Researcher: How does a nanobody grip a surface crowded with lysine and arginine, where exposed hydrophobic groups and backbone also need partners? The target is the ribonuclease P protein component from an unclassified Spirochaetota bacterium.

Target: MKRVYSLKGKKSYSKVFVKGRKKKGKGVVVFVLKDNTIEETDNQGNIKKIKVGISISKKIGKANKRNLLKRRVRSICHELLNDMNDGLSVIVKPYPESLYMSYSELKSDIEGLFRYTGVINEKS

Starting nanobody: QVKLQQSGGGLVQPGGSLRLSCAASESVVGDSTSGWYRQAPGNQRELVATIYFVGFTNYADSVKGRFTISRDNAKNTVYLQMNNLEPGDTAVYYCNLRLLFFRGKRVNYWGQGTQVTVSS

Modelled complex:
Amino acid sequence: MKRVYSLKGKKSYSKVFVKGRKKKGKGVVVFVLKDNTIEETDNQGNIKKIKVGISISKKIGKANKRNLLKRRVRSICHELLNDMNDGLSVIVKPYPESLYMSYSELKSDIEGLFRYTGVINEKS
Amino acid sequence: QVKLQQSGGGLVQPGGSLRLSCAASESVVGDSTSGWYRQAPGNQRELVATIYFVGFTNYADSVKGRFTISRDNAKNTVYLQMNNLEPGDTAVYYCNLRLLFFRGKRVNYWGQGTQVTVSS
């Protein structure tokens, strides 16, 4: 996932946690905030106006487990990026159940939350 | 258990307007993702409009600019304003209310359906 789409900075994360709305899935919590202030373009003028953050608690496990989980979640969000709606700041926050999920189960959980919350449109 | 009571609909001439309502029996609309579907005879049910949990809306291409979905959380009701109706909009319209419970359990509720007929 391009760095331009990554939610960066403690203030931006705090804004989403405080002002966003949340829903829990099987292994993650998704926080979503409508954010019309996202204004970025690449050199091609084609850019999604979205920010995606990942927040992993130290309580989940040791650093190697947390890093692997973060890498998996980032990969899933990258796969879904083109389907995401503009004007959103999103945080994916795994909790311990996610350690026991396969990649496909974790992707299904995240995608399902995205379709419910409006990060991704429902299938017609 | 949530029950959805639909109202509105009926017979209208081309170019006319109707407003459909879908009232939930419990205070859940603000916590939901809701939508309107329609089904003409011999066809599969198709998605017309969605209002998502976070408040975004989305529409089928055939109704963009003519239909508006909205919700009133205080009245626990979802609406579909249909303007500039065409004969191709003739169908039974169903509201749908989706709730997401603990551990990702998704529950769908459906209204009873309401007939919309646009005279040819």

Modeller: All structures and binding outcomes here are computed, not measured. Numbering is sequential along each chain, with no antibody scheme. The binder's CDR loops meet a target strand carrying R21 and K23, a helix bearing Y116 and T117, and the tail beyond it.

Researcher: Does the S32->W, L100->Y variant weaken or strengthen association with the target?

Modeller: It weakens it, by prediction. Binder position 32, in CDR1, only grazes target Y116 with either side chain. In CDR3, Y100 reaches target G112 and L113 but loses the backbone hydrogen bond that L100 makes to Y116. The ring may displace the loop, though neither change is tested alone.

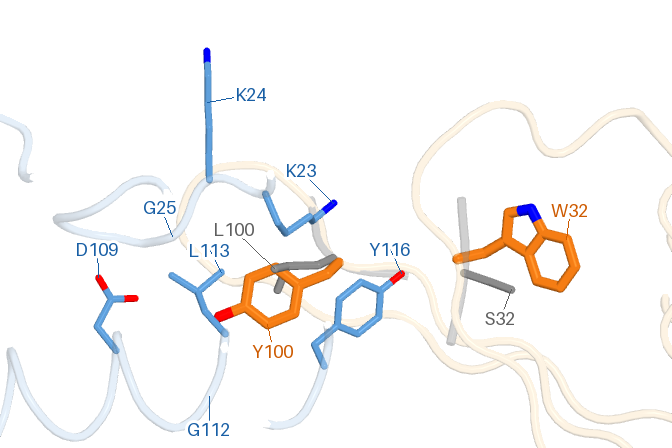
Binder changes L100->Y and S32->W near target K23, L113 and Y116, with old side chains gray, new ones orange and target residues blue. Throughout, dashed lines are the polar contacts of just the one model drawn; a bond that most other predictions lack is treated as absent in the text.

Researcher: Judge L100->M with R103->S: does binding drop?

Modeller: Yes, predicted binding drops. M100 keeps leucine's backbone bonds to target K23 and Y116 and adds contact with L113. Further along CDR3, however, serine gives up the salt bridge from R103 to target E97, which is the likelier cost.

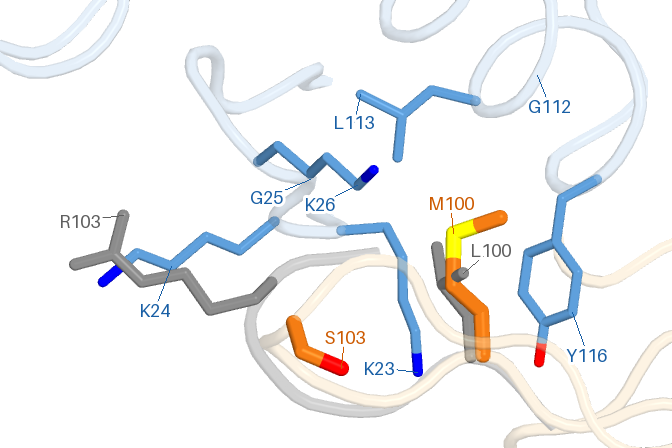
L100->M and R103->S beside target K23, K26, L113 and Y116.

Researcher: True or false: the L99->Y variant binds less tightly than the running best, still the starting design.

Modeller: True, it is predicted to bind far less tightly, and the complex cannot be modelled reliably. L99, in CDR3, only brushes target Y116, so its contacts do not explain this.

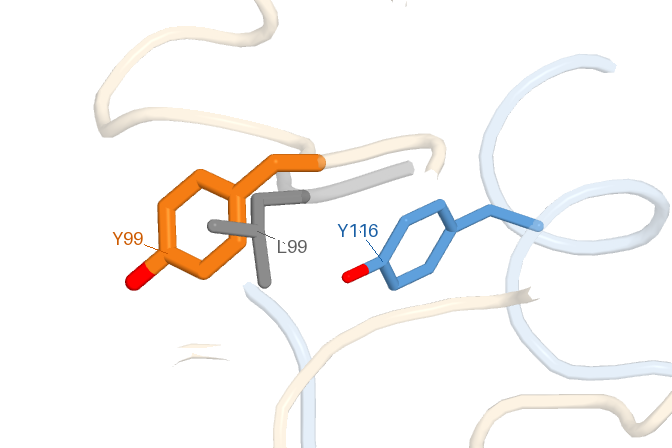
L99->Y near target Y116.

Researcher: What do Y52->R and N58->G together do to affinity?

Modeller: They sharply reduce predicted affinity, leaving no trustworthy binding arrangement. In CDR2, Y52 lies against target T117, G118, N121 and E122 and hydrogen-bonds to the E122 backbone, while N58 touches N121. Replacing the ring and deleting the asparagine side chain probably unseats the target's tail, but the blame cannot be divided.

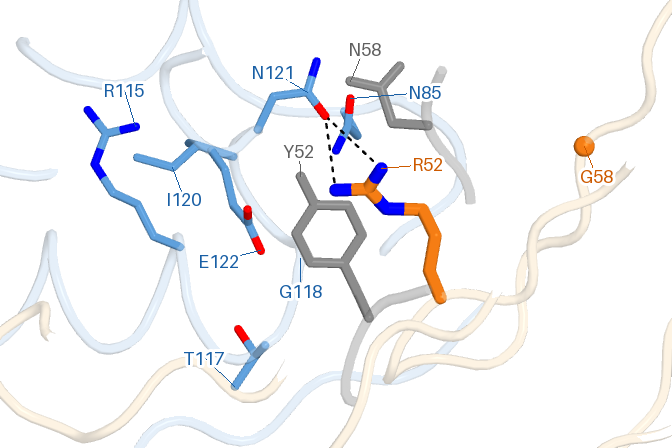
Y52->R and N58->G beside target T117, G118, N121 and E122.

Researcher: F56->L: keep or toss?

Modeller: Keep; predicted binding improves, making this the running best. In CDR2, F56 rests against target K34, N85 and L88, and leucine retains N85 and L88. With no new contact to credit, I infer that a smaller aliphatic group fits this patch more comfortably.

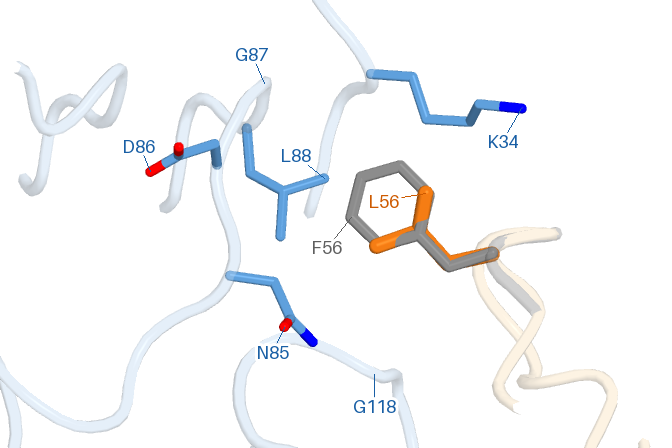
F56->L beside target K34, N85 and L88.

Researcher: Does R103->T weaken or strengthen the association?

Modeller: It weakens it in the prediction. Binder R103 pairs with target E97, whereas threonine, short and uncharged, merely skims K26. This lone change suggests that the salt bridge matters, even on so basic a target.

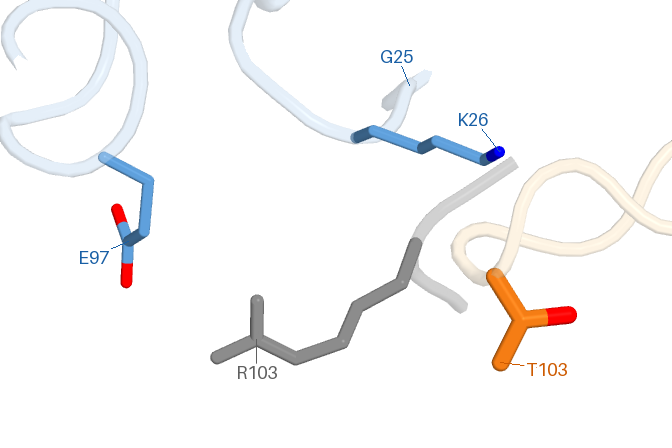
R103->T near target K26 and E97.

Researcher: Judge L100->M with F102->S: does binding drop?

Modeller: No, predicted binding climbs, and both changes enter the running best. L100 here lies against target K23 and Y116, with a backbone bond to K23. Flexible methionine adds contact with L113 and a backbone bond to Y116. CDR3 position 102 has no stable target contact before or after. Methionine is the more visible explanation, but serine may contribute.

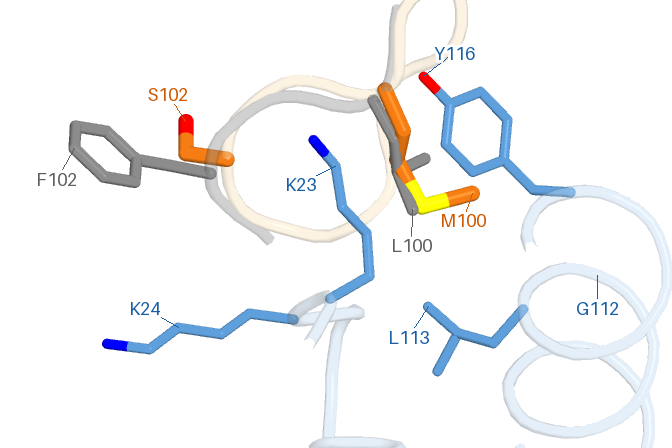
L100->M and F102->S near target K23, L113 and Y116.

Researcher: True or false: G55->D with R103->T binds less tightly than the running best.

Modeller: True, much less tightly, as modelled. CDR2 position 55 hardly meets target K34 as glycine or aspartate. Threonine forfeits R103's bridge to E97 and most of its contact with K26, and binder V54 loses target L88. The broken bridge is again my main suspect.

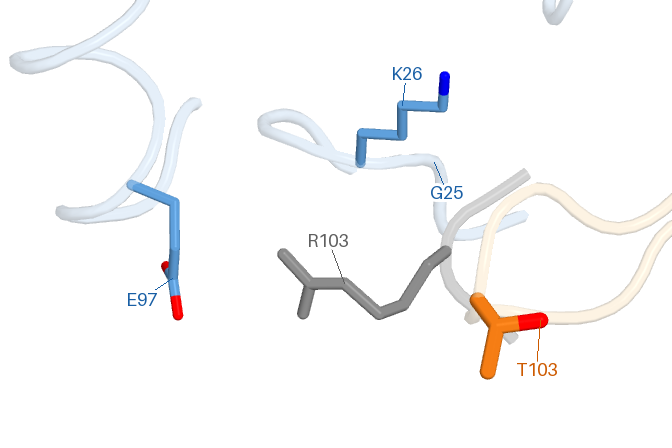
R103->T near target K26 and E97.

Researcher: What do V54->I and F101->R do to affinity?

Modeller: They leave predicted affinity about the same, so neither is carried forward. In CDR2, I54 keeps valine's contact with target V32 and its backbone bond to T117, trading K34 and L88 for G118. CDR3 position 101 only grazes K24 either way. The contacts look reshuffled with little net gain.

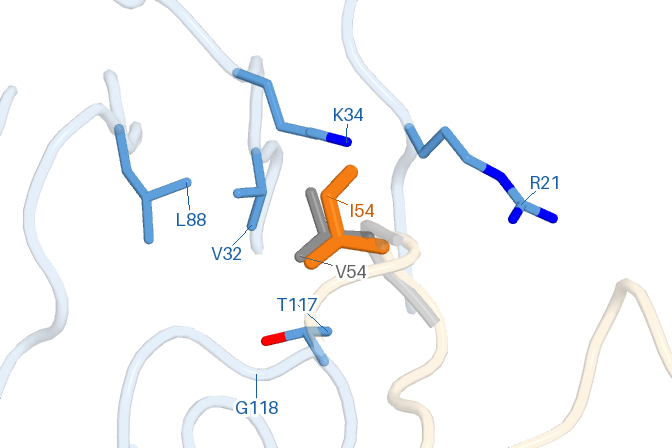
V54->I among target V32, K34, L88, T117 and G118.

Researcher: L56->Y with N58->D: keep or toss?

Modeller: Toss; predicted binding worsens greatly. Y56 gains a hydrogen bond to target N85, and D58 gains one to N121. But leucine's contacts with K34 and L88 disappear, and binder V54 also loses L88. Exposed hydrogen bonds compete with water and may not repay that lost hydrophobic contact.

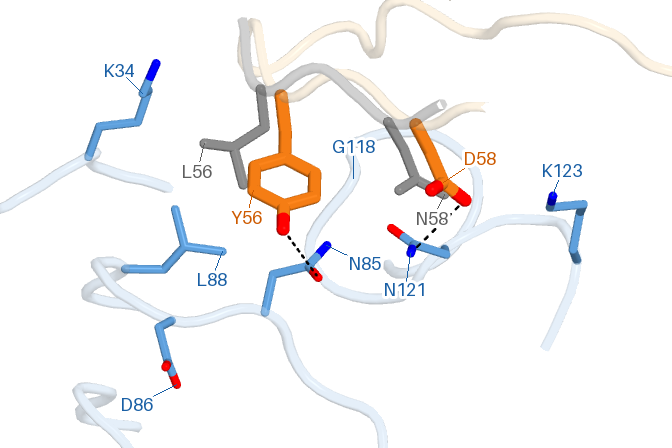
L56->Y and N58->D beside target K34, N85, L88 and N121.

Researcher: Does G55->D alone weaken or strengthen the association?

Modeller: It does neither appreciably in the prediction, so glycine stays. Aspartate, like glycine, scarcely reaches target K34 and forms no salt bridge. Binder V54 loses L88 here too, so that loss alone seems tolerable.

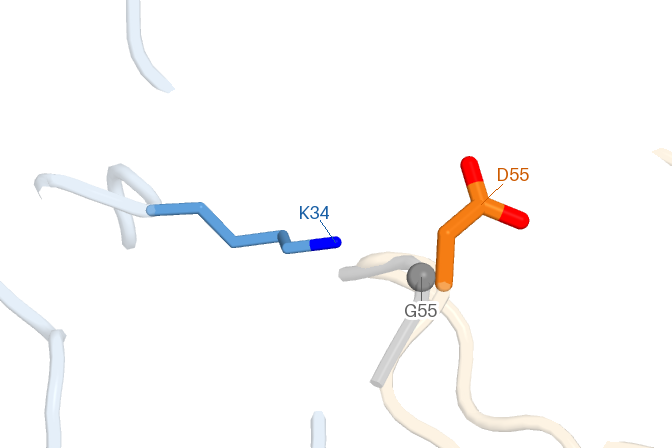
G55->D near target K34.

Researcher: Judge D31->Y with F53->M: does binding drop?

Modeller: Yes, predicted binding drops steeply. In CDR1, Y31 keeps the backbone bond to target Y116 but loses aspartate's salt bridge, here to K23. In CDR2, M53 retains phenylalanine's contacts with R21, K23, Y116 and T117 but lets go of K22. Binder R103 also loses its bridge to E97, and T33 and L56 lose some packing. The disturbance appears to spread, and either change could cause it.

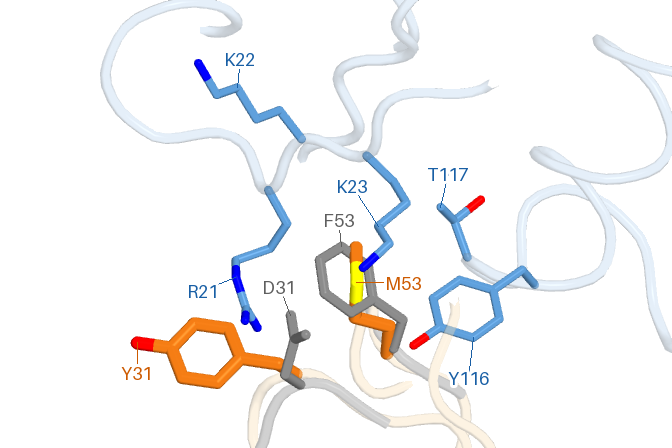
F53->M and D31->Y beside target R21, K22, K23 and Y116.

Researcher: True or false: R103->T alone, now with M100 and S102 in place, binds less tightly than the running best.

Modeller: True, and the predicted loss is large. The bridge to target E97 goes, contact with K26 fades, and binder V54 loses L88. This change is therefore enough to account for the earlier decline when it accompanies G55->D.

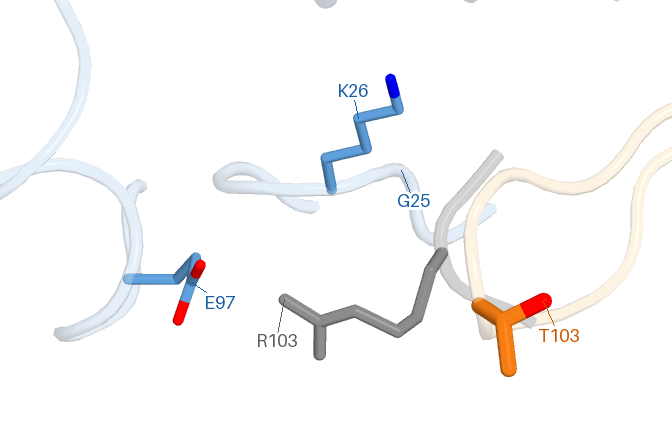
R103->T near target G25, K26 and E97.

Researcher: What do T33->Y and N58->D do to affinity?

Modeller: They greatly reduce predicted affinity. In CDR1, T33 hydrogen-bonds to the backbone of target Y116. Tyrosine gives that up, reaching R115 and bonding to E122 instead, while D58 again bonds to N121. Binder Y52 and F53 gain contacts, and V54 loses L88. The original backbone bond may be worth more than these additions, but D58 appears in two poor variants and could also be responsible.

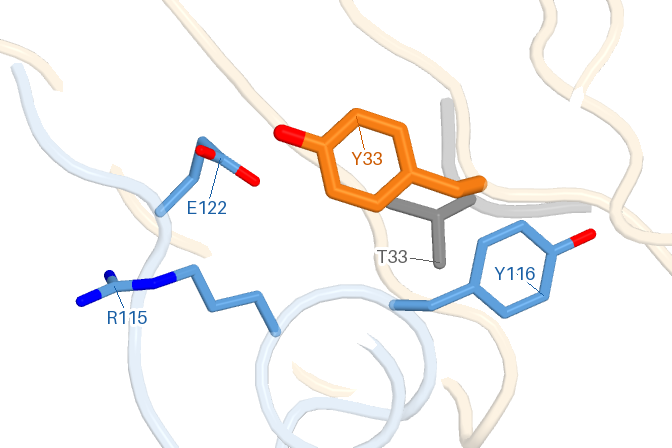
T33->Y beside target R115, Y116 and E122.

Researcher: V54->I with R106->E: keep or toss?

Modeller: Keep; predicted binding improves, and both join the running best. I54 again trades target K34 for G118, but this time holds L88. CDR3 position 106 touches the target only faintly, before and after, while binder G104 gains a backbone bond to target K24. Since the earlier I54 variant is neutral, glutamate may help by making the binder less positive near a basic surface, though that is not isolated.

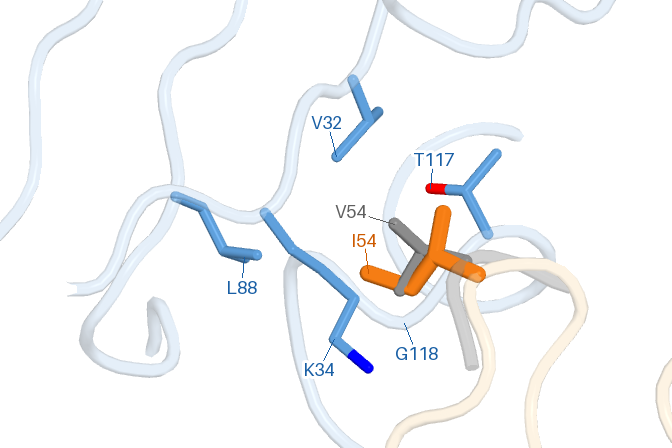
V54->I among target V32, L88, T117 and G118.

Researcher: Does F53->W weaken or strengthen the association?

Modeller: It does neither to any clear degree, by prediction, so F53 stays. Tryptophan keeps phenylalanine's contacts and adds target V32. Meanwhile binder I54 swaps L88 for K34, and G104 loses its bond to K24. The gains and losses may cancel.

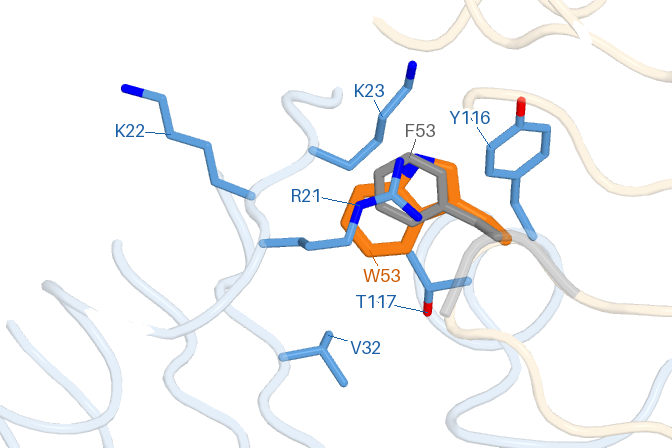
F53->W among target R21, K23, V32 and Y116.

Researcher: Which design comes out best overall?

Modeller: The one carrying V54->I, F56->L, L100->M, F102->S and R106->E. It is predicted to bind far better than the start, with a confidently modelled interface.

Final nanobody: QVKLQQSGGGLVQPGGSLRLSCAASESVVGDSTSGWYRQAPGNQRELVATIYFIGLTNYADSVKGRFTISRDNAKNTVYLQMNNLEPGDTAVYYCNLRLMFSRGKEVNYWGQGTQVTVSS

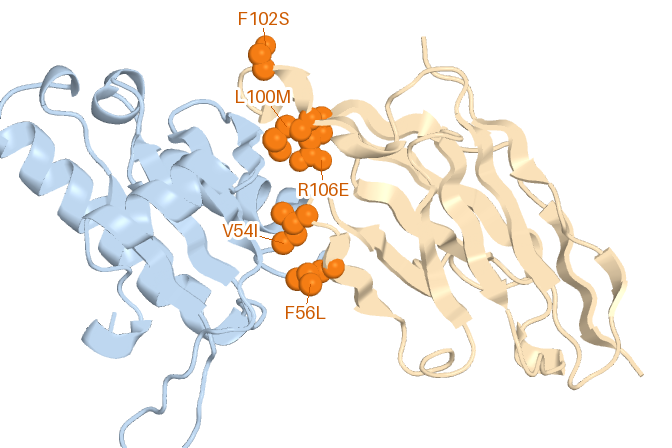
The final complex, with the target pale blue, the binder pale orange and side chains that differ from the start as orange spheres.

Researcher: What does this target want from a binder?

Modeller: The predictions favor a close fit around target Y116 and T117. On the binder, that means small, polar T33 bonding to the helix backbone, flexible M100 against K23, L113 and Y116, aromatic F53 or tryptophan beside R21, and Y52 along the tail with N58 nearby. Aliphatic side chains at 54 and 56 suit the patch around target V32 and L88.

They also favor charges with specific partners: binder D31 with target R21 or K23, R98 with E122, and above all R103 with E97. The R103 and L56 preferences rest on single changes, most others on paired changes or contacts alone. Avoid short, neutral residues at 103 and tyrosine at 99, and be wary of aromatic rings at 33, 56 and 100 or aspartate at 58, even when they add contacts.